# Swapping residues in a minibinder for a cold-shock protein

The target is a cold-shock protein from Acetobacteraceae.

Target sequence: PPRRDFGGGGFGDRPPRRDFDRDAGGPTYALNGTVKWFDQVRGFGFVTPDDGGQDVFLHSSVLHRAGRQDLQQGEKVSLEVRDGQRGRQAVVLK

Starting binder: SSSEELRRSRRLIRYMIEALEELEERLGPKSREIVRKYIRKARKMRNEPVTLIDIYFMIGLFVTELAKVEGISDREAMRRFQELMERYERRLRQ

A model of the two together, with the target as the first chain:
């Protein structure tokens, strides 16, 4: 499950940009925050935003595009995020 | 690949619900209230065309809320819930 690209069935180097593409997911905005936690096995985690709003969901595909495989609790990060149906979701990790 | 993704999503939701129902039986009143909320959300998702990312998003929200009430770290809550889900995955994979 942490492999959003899905190993056997959907694992491609650059899959079509479905729910992570900025154009497909609507406008994005910059946000700084602190990593709350990241589960490397399942490939997701959350960031506590500096602005005090809702925590930001972060999928491993975003990390992989930035050349990362993991994040540490308490690490400061700069993101581009978008508002989604279930909450704020990271689109880019700088 | 689309129907394979849908089958994976349905299995993952099933494992999540089984794990949540076990926790509902084991945890105290404040935690049980949170668990019941997420059981309702997960059951609703079974009737929707949701992605694996949608499900992981909801799992993350759940473990974050549960960790606060249980007085444990988000990582520990995620690890415990992941272990529980994996037990159900092994049982139901047959």
């Amino acid at each position: 499950p942490p492999r959003r690209d899905f190993g056997g069935g959907g694992f491609g180097d650059r899959p079509p940009r479905r729910d992570f593409d900025r154009d497909a997911g609507g406008p994005t905005y910059a946000l700084n925050g602190t990593v709350k936690w990241f589960d490397q096995v399942r490939g997701f985690g959350f960031v506590t935003p500096d602005d005090g709003g809702q925590d930001v969901f972060l999928h491993s595909s975003v990390l992989h595009r930035a050349g990362r495989q993991d994040l540490q609790q308490g690490e400061k990060v700069s993101l581009e995020v978008r508002d989604g149906q279930r909450g704020r979701q990271a689109v880019v990790l700088k | 690949s689309s129907s394979e993704e849908l089958r994976r999503s349905r299995r993952l939701i099933r494992y999540m619900i089984e794990a949540l129902e076990e926790l509902e039986e084991r945890l105290g009143p404040k935690s049980r209230e949170i668990v019941r909320k997420y059981i309702r959300k997960a059951r609703k998702m079974r009737n929707e065309p949701v992605t694996l990312i949608d499900i992981y998003f909801m799992i993350g929200l759940f473990v974050t809320e549960l960790a606060k009430v249980e007085g444990i770290s988000d990582r520990e809550a995620m690890r415990r819930f992941q272990e529980l889900m994996e037990r159900y995955e092994r049982r139901l994979r047959q």

Every structure and outcome here comes from computer prediction, not measurement.

## Design 1

Q: Do D74->L and E86->T improve the starting binder?

A: No, predicted binding is worse. In helix 4, binder D74 packs against and hydrogen-bonds to target W37, while E86 only grazes target R42. Leucine cannot form that bond, but the variant has no reliable pose, and neither swap can be singled out.

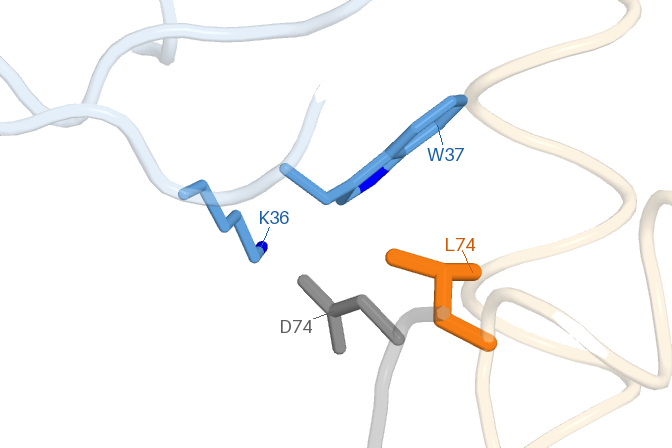
D74->L near target K36 and W37, with the old side chain gray, the new one orange and target residues blue. The close-ups each come from a single predicted structure, whose polar contacts are dashed; the text follows the consensus of the predictions, so the two can differ.

## Design 2

Q: Imagine the current lead with only F57->N. How does its affinity compare?

A: It is predicted to be lower. Binder F57, in helix 3, rests against target F46, F57, R86 and G87. With asparagine, no dependable pose emerges; it may be too short to replace the ring's contacts.

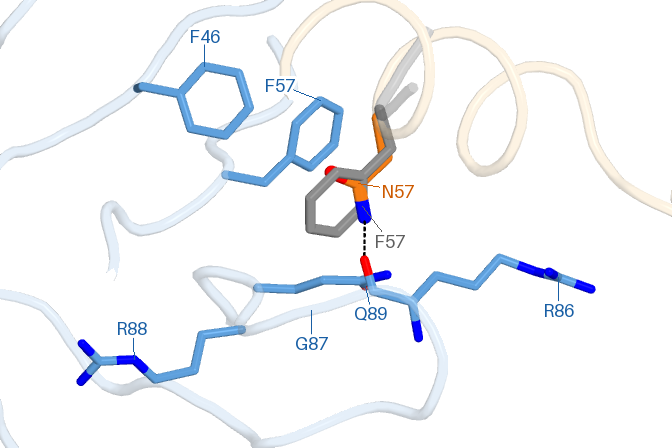
F57->N near target F46, F57, R86 and G87.

## Design 3

Q: Do G60->I and M85->W reduce affinity?

A: Yes, modelled affinity falls, and the pose becomes uncertain. Binder G60, in helix 3, brushes target W37, F44 and F46; M85 has no consistent contact. Isoleucine may crowd those rings, though the tryptophan could also be responsible.

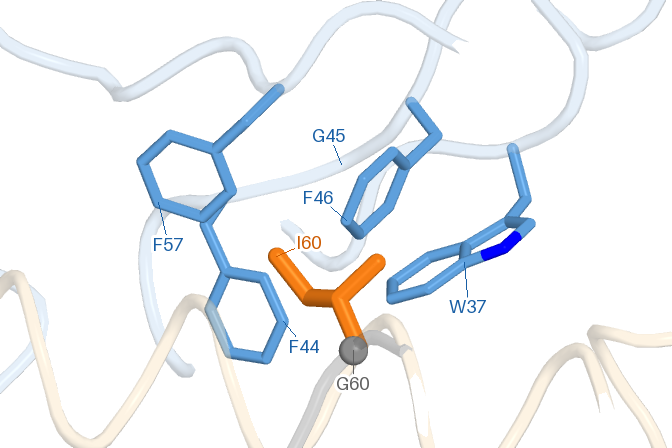
G60->I laid onto the earlier pose, near target W37, F44 and F46.

## Design 4

Q: With I53->L and Q82->M, does the binder hold on any differently?

A: Not in the prediction. In helix 3, L53 keeps isoleucine's contacts with target F57 and H59 but drops F20. M82 lies against target R42, as glutamine does. Binder D74 trades its hydrogen bond to target W37 for packing against K36, so that bond seems dispensable.

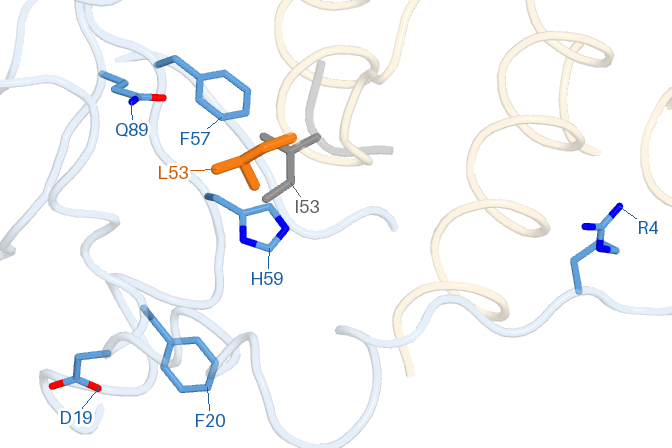
I53->L near target F20, F57 and H59.

## Design 5

Q: Do Y56->W and M78->E make a better binder?

A: No, the computed result is about the same. The pose shifts, and binder W56 adds target R42 to tyrosine's contact with F44. In helix 4, E78 keeps target W37, loses R42 and F44, and approaches the like-charged D39. Binder Q82 gains a hydrogen bond to R42. Gains and losses may cancel.

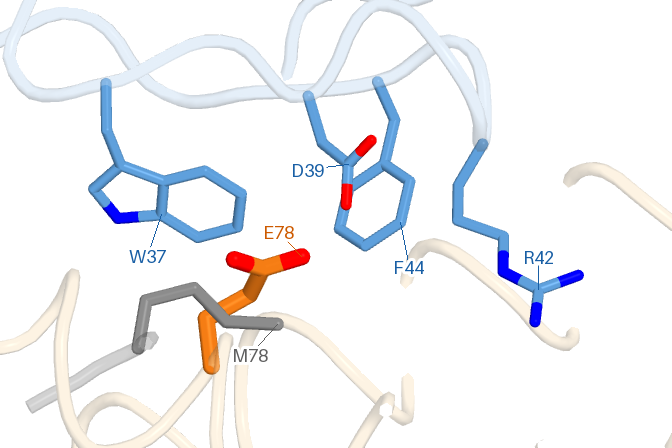
M78->E near target W37, D39, R42 and F44.

## Design 6

Q: How does M78->Q alone compare with the current lead?

A: Predicted affinity is comparable. Glutamine stays against target W37 and hydrogen-bonds to D39, but gives up methionine's contacts with R42 and F44. Elsewhere, binder R75 gains packing on target W37 while L61 leaves F46. The new bond may merely offset lost contacts.

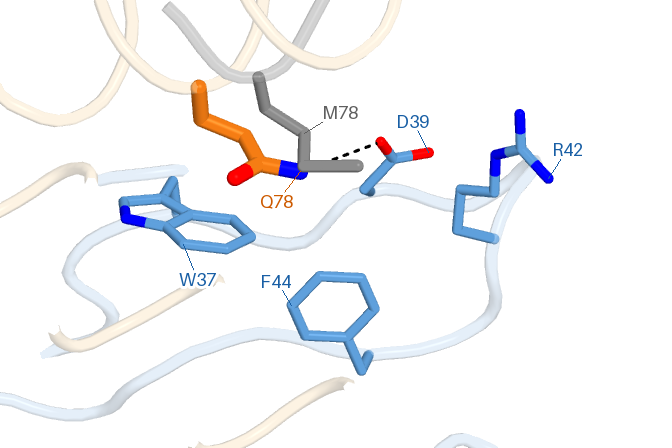
M78->Q near target W37, D39, R42 and F44.

## Design 7

Q: Does I53->F reduce affinity?

A: Yes, it is expected to. Binder I53 nestles against target F20, F57 and H59, whereas the variant cannot be placed with confidence. Since leucine is tolerated in design 4, a rigid ring may be too bulky here.

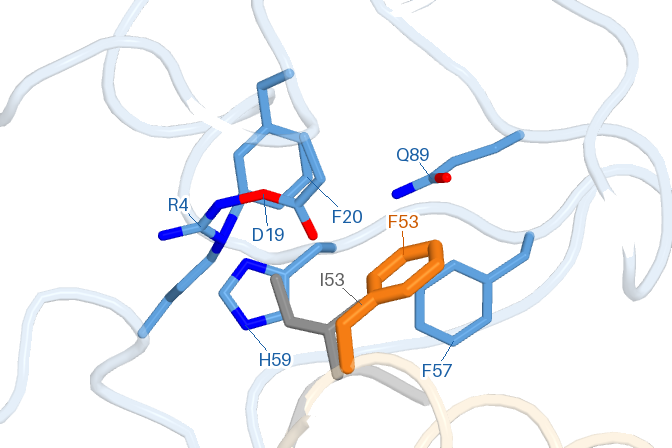
I53->F laid onto the earlier pose, near target F20, F57 and H59.

## Design 8

Q: Does T64->M change the binder's hold?

A: Yes, the predicted hold is far stronger. Binder T64, in helix 3, hardly reaches target K36, W37 and F46; methionine packs against all three. Its long, flexible, nonpolar side chain probably fills a gap beside the rings. This design becomes the current lead.

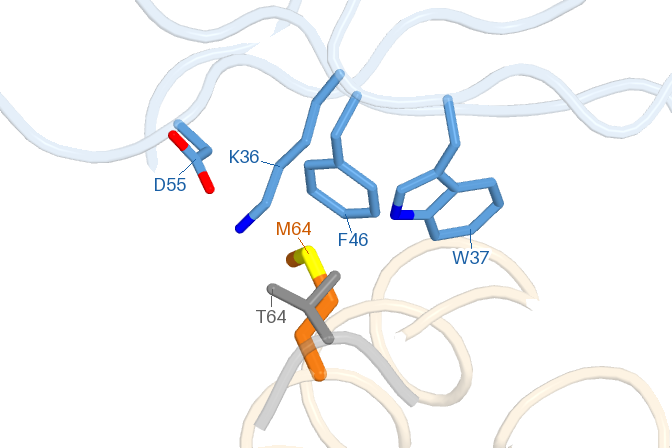
T64->M near target K36, W37 and F46.

## Design 9

Q: Do Y56->L and F57->Q make a better binder?

A: Yes, predicted binding improves, and both swaps carry forward. In a shifted pose, binder L56 keeps target F44 and adds F6 and F57. Binder Q57 leaves target F46 and G87, keeps F57 and R86, and hydrogen-bonds to Q89 and the R88 backbone. Binder R8, R11 and L12 also meet the target's N-terminal tail. Glutamine may reach partners that the shorter asparagine cannot, but neither swap is tested alone.

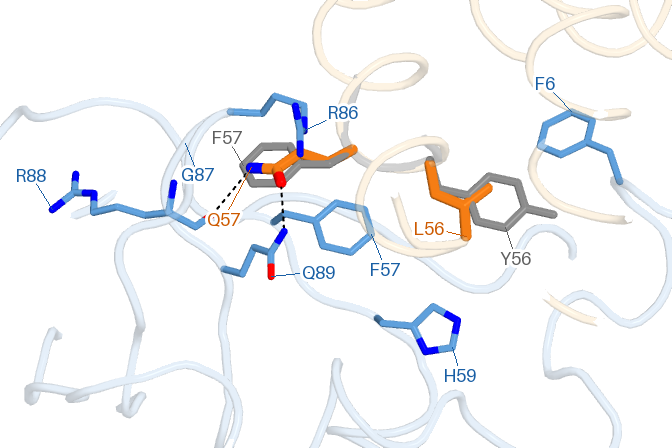
F57->Q and Y56->L, with the old binder laid onto the new pose, near target F6, F57, R88 and Q89.

## Design 10

Q: Imagine adding I53->Q and E89->Y. How does affinity compare?

A: Modelled affinity is roughly unchanged. Binder Q53 still touches target F57 and H59. Binder Y89 loses glutamate's hydrogen bond to the target D5 backbone, but also its like-charge pairing with D5. The pose shifts and the tail contacts of binder R8, R11 and L12 vanish, suggesting they contribute little.

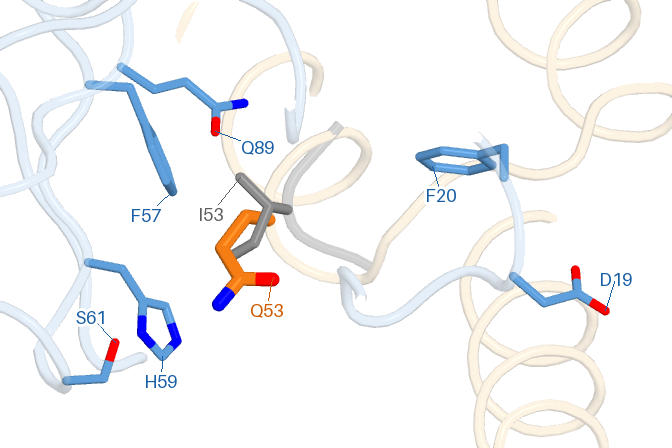
I53->Q near target F20, F57 and H59.

## Design 11

Q: Does R79->E reduce affinity?

A: No, computed affinity holds steady. Binder R79, in helix 4, has no lasting target contact. Glutamate complements the charge of target R42 but only skims it, probably too lightly to matter.

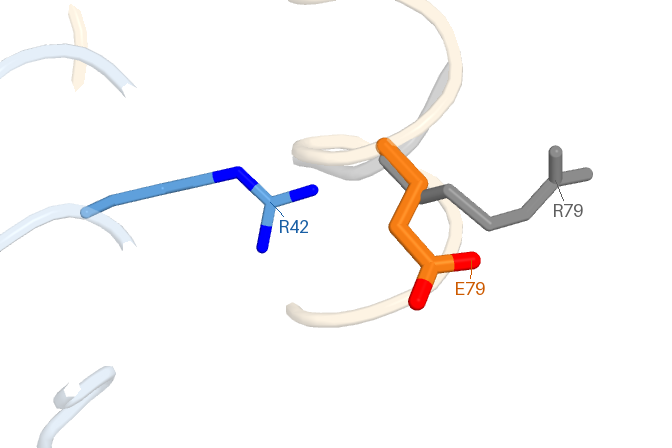
R79->E near target R42.

## Design 12

Q: With T51->S and L61->D, does the binder hold on differently?

A: Yes, the predicted hold is far weaker. Binder loop residue T51 hydrogen-bonds to target D19; serine loses that contact. Binder L61, in helix 3, packs against target F46, which aspartate scarcely touches. Binder D54 also loses its salt bridge to target R86, and M78 leaves W37. A charge beside an aromatic patch is plausibly costly, though either swap could contribute.

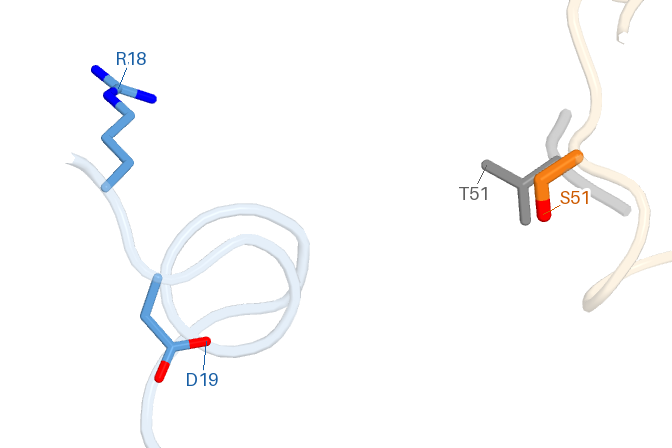
T51->S near target R18 and D19.

## Design 13

Q: Does M78->N make a better binder?

A: Yes, by prediction, and it becomes the current lead. Asparagine keeps target W37, gives up F44 and hydrogen-bonds to D39. The pose shifts, bringing binder V63 against W37 and taking R11 and Y15 away from target D5. Glutamine makes the same bond without benefit in design 6, so the shorter side chain or the intervening swaps may matter.

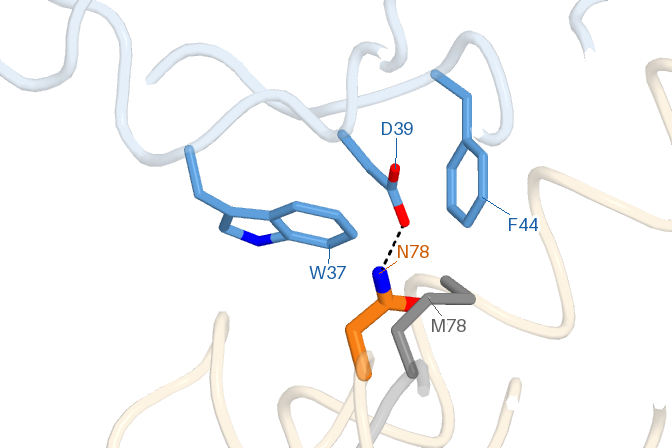
M78->N near target W37, D39 and F44.

## Design 14

Q: How does a version with E5->I and R8->E compare?

A: Its expected affinity is similar. Neither helix 1 position contacts the target consistently, before or after. The pose shifts and binder E86 meets target R42, without evident benefit.

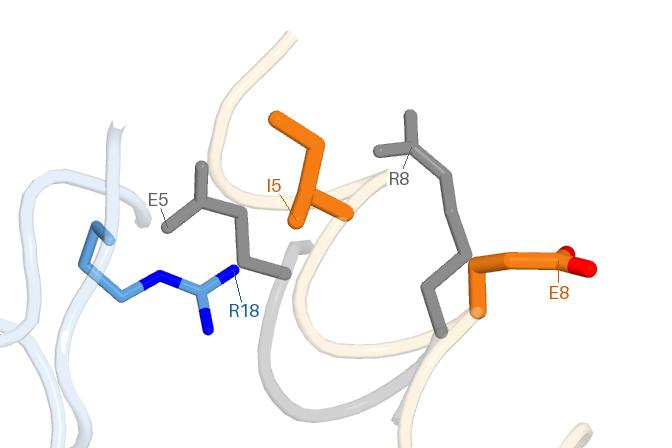
E5->I and R8->E, with the old binder laid onto the new pose, and target R18.

## Design 15

Q: Does L52->V reduce affinity?

A: No, predicted affinity stays level. Although binder position 52 belongs to helix 3, neither side chain engages the target. Binder E86 again picks up target R42.

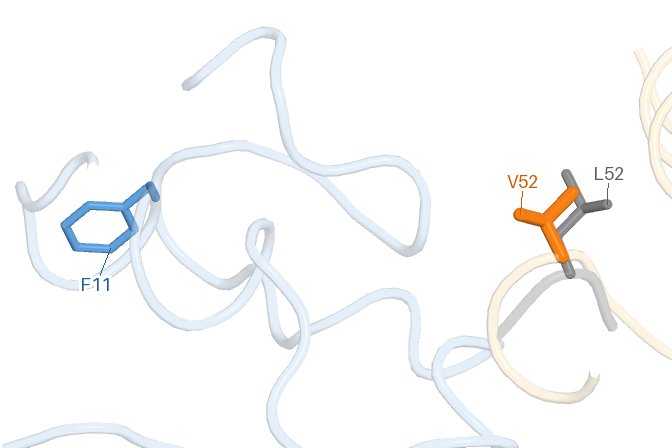
L52->V with target F11.

## Design 16

Q: Does S1->K alter the binder's hold?

A: Not in the model. At the binder's N-terminus, neither serine nor lysine finds a regular target partner, so the added charge probably goes unused.

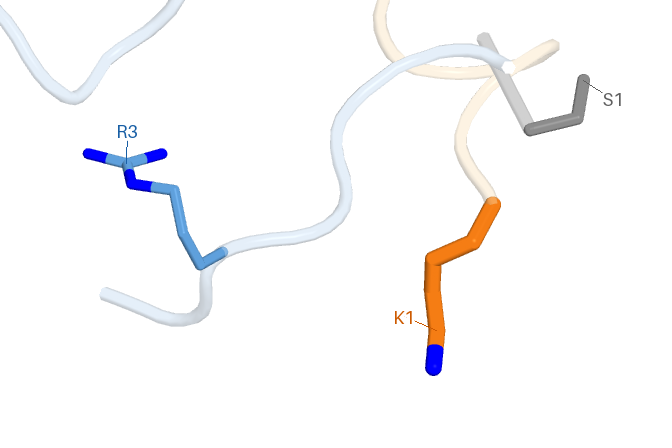
S1->K with target R3.

## What this target wants

The best overall is design 13, which carries Y56->L, F57->Q, T64->M and M78->N. It has a confidently modelled interface and is predicted to bind far better than the start.

Final binder: SSSEELRRSRRLIRYMIEALEELEERLGPKSREIVRKYIRKARKMRNEPVTLIDILQMIGLFVMELAKVEGISDREANRRFQELMERYERRLRQ

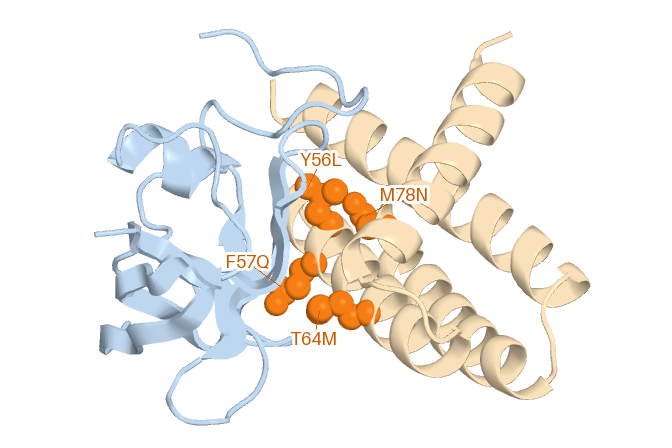
The final complex, with the target pale blue, the binder pale orange and changed side chains as orange spheres.

The predictions favor nonpolar side chains from binder helix 3 over the target's aromatic strands: I53 against target F57 and H59, L56 against F44 and F57, L61 against F46, and V63 against W37. The clearest single gain is binder M64, which spans target K36, W37 and F46.

Around that patch, they favor polar groups that reach a partner. Binder Q57 hydrogen-bonds to target Q89 and the backbone of R86 and R88, N78 to target D39, and R75 to the target F38 backbone. Binder E48, D74 and E86 form salt bridges with target R86, K36 and R42, respectively.

They disfavor phenylalanine at binder position 53 and asparagine at 57. Bulk at 60, charge at 61 and leucine at 74 are also suspect, though each is tested only alongside another swap. Swaps at binder positions with little or no target contact (1, 5, 8, 52 and 79) bring no predicted gain.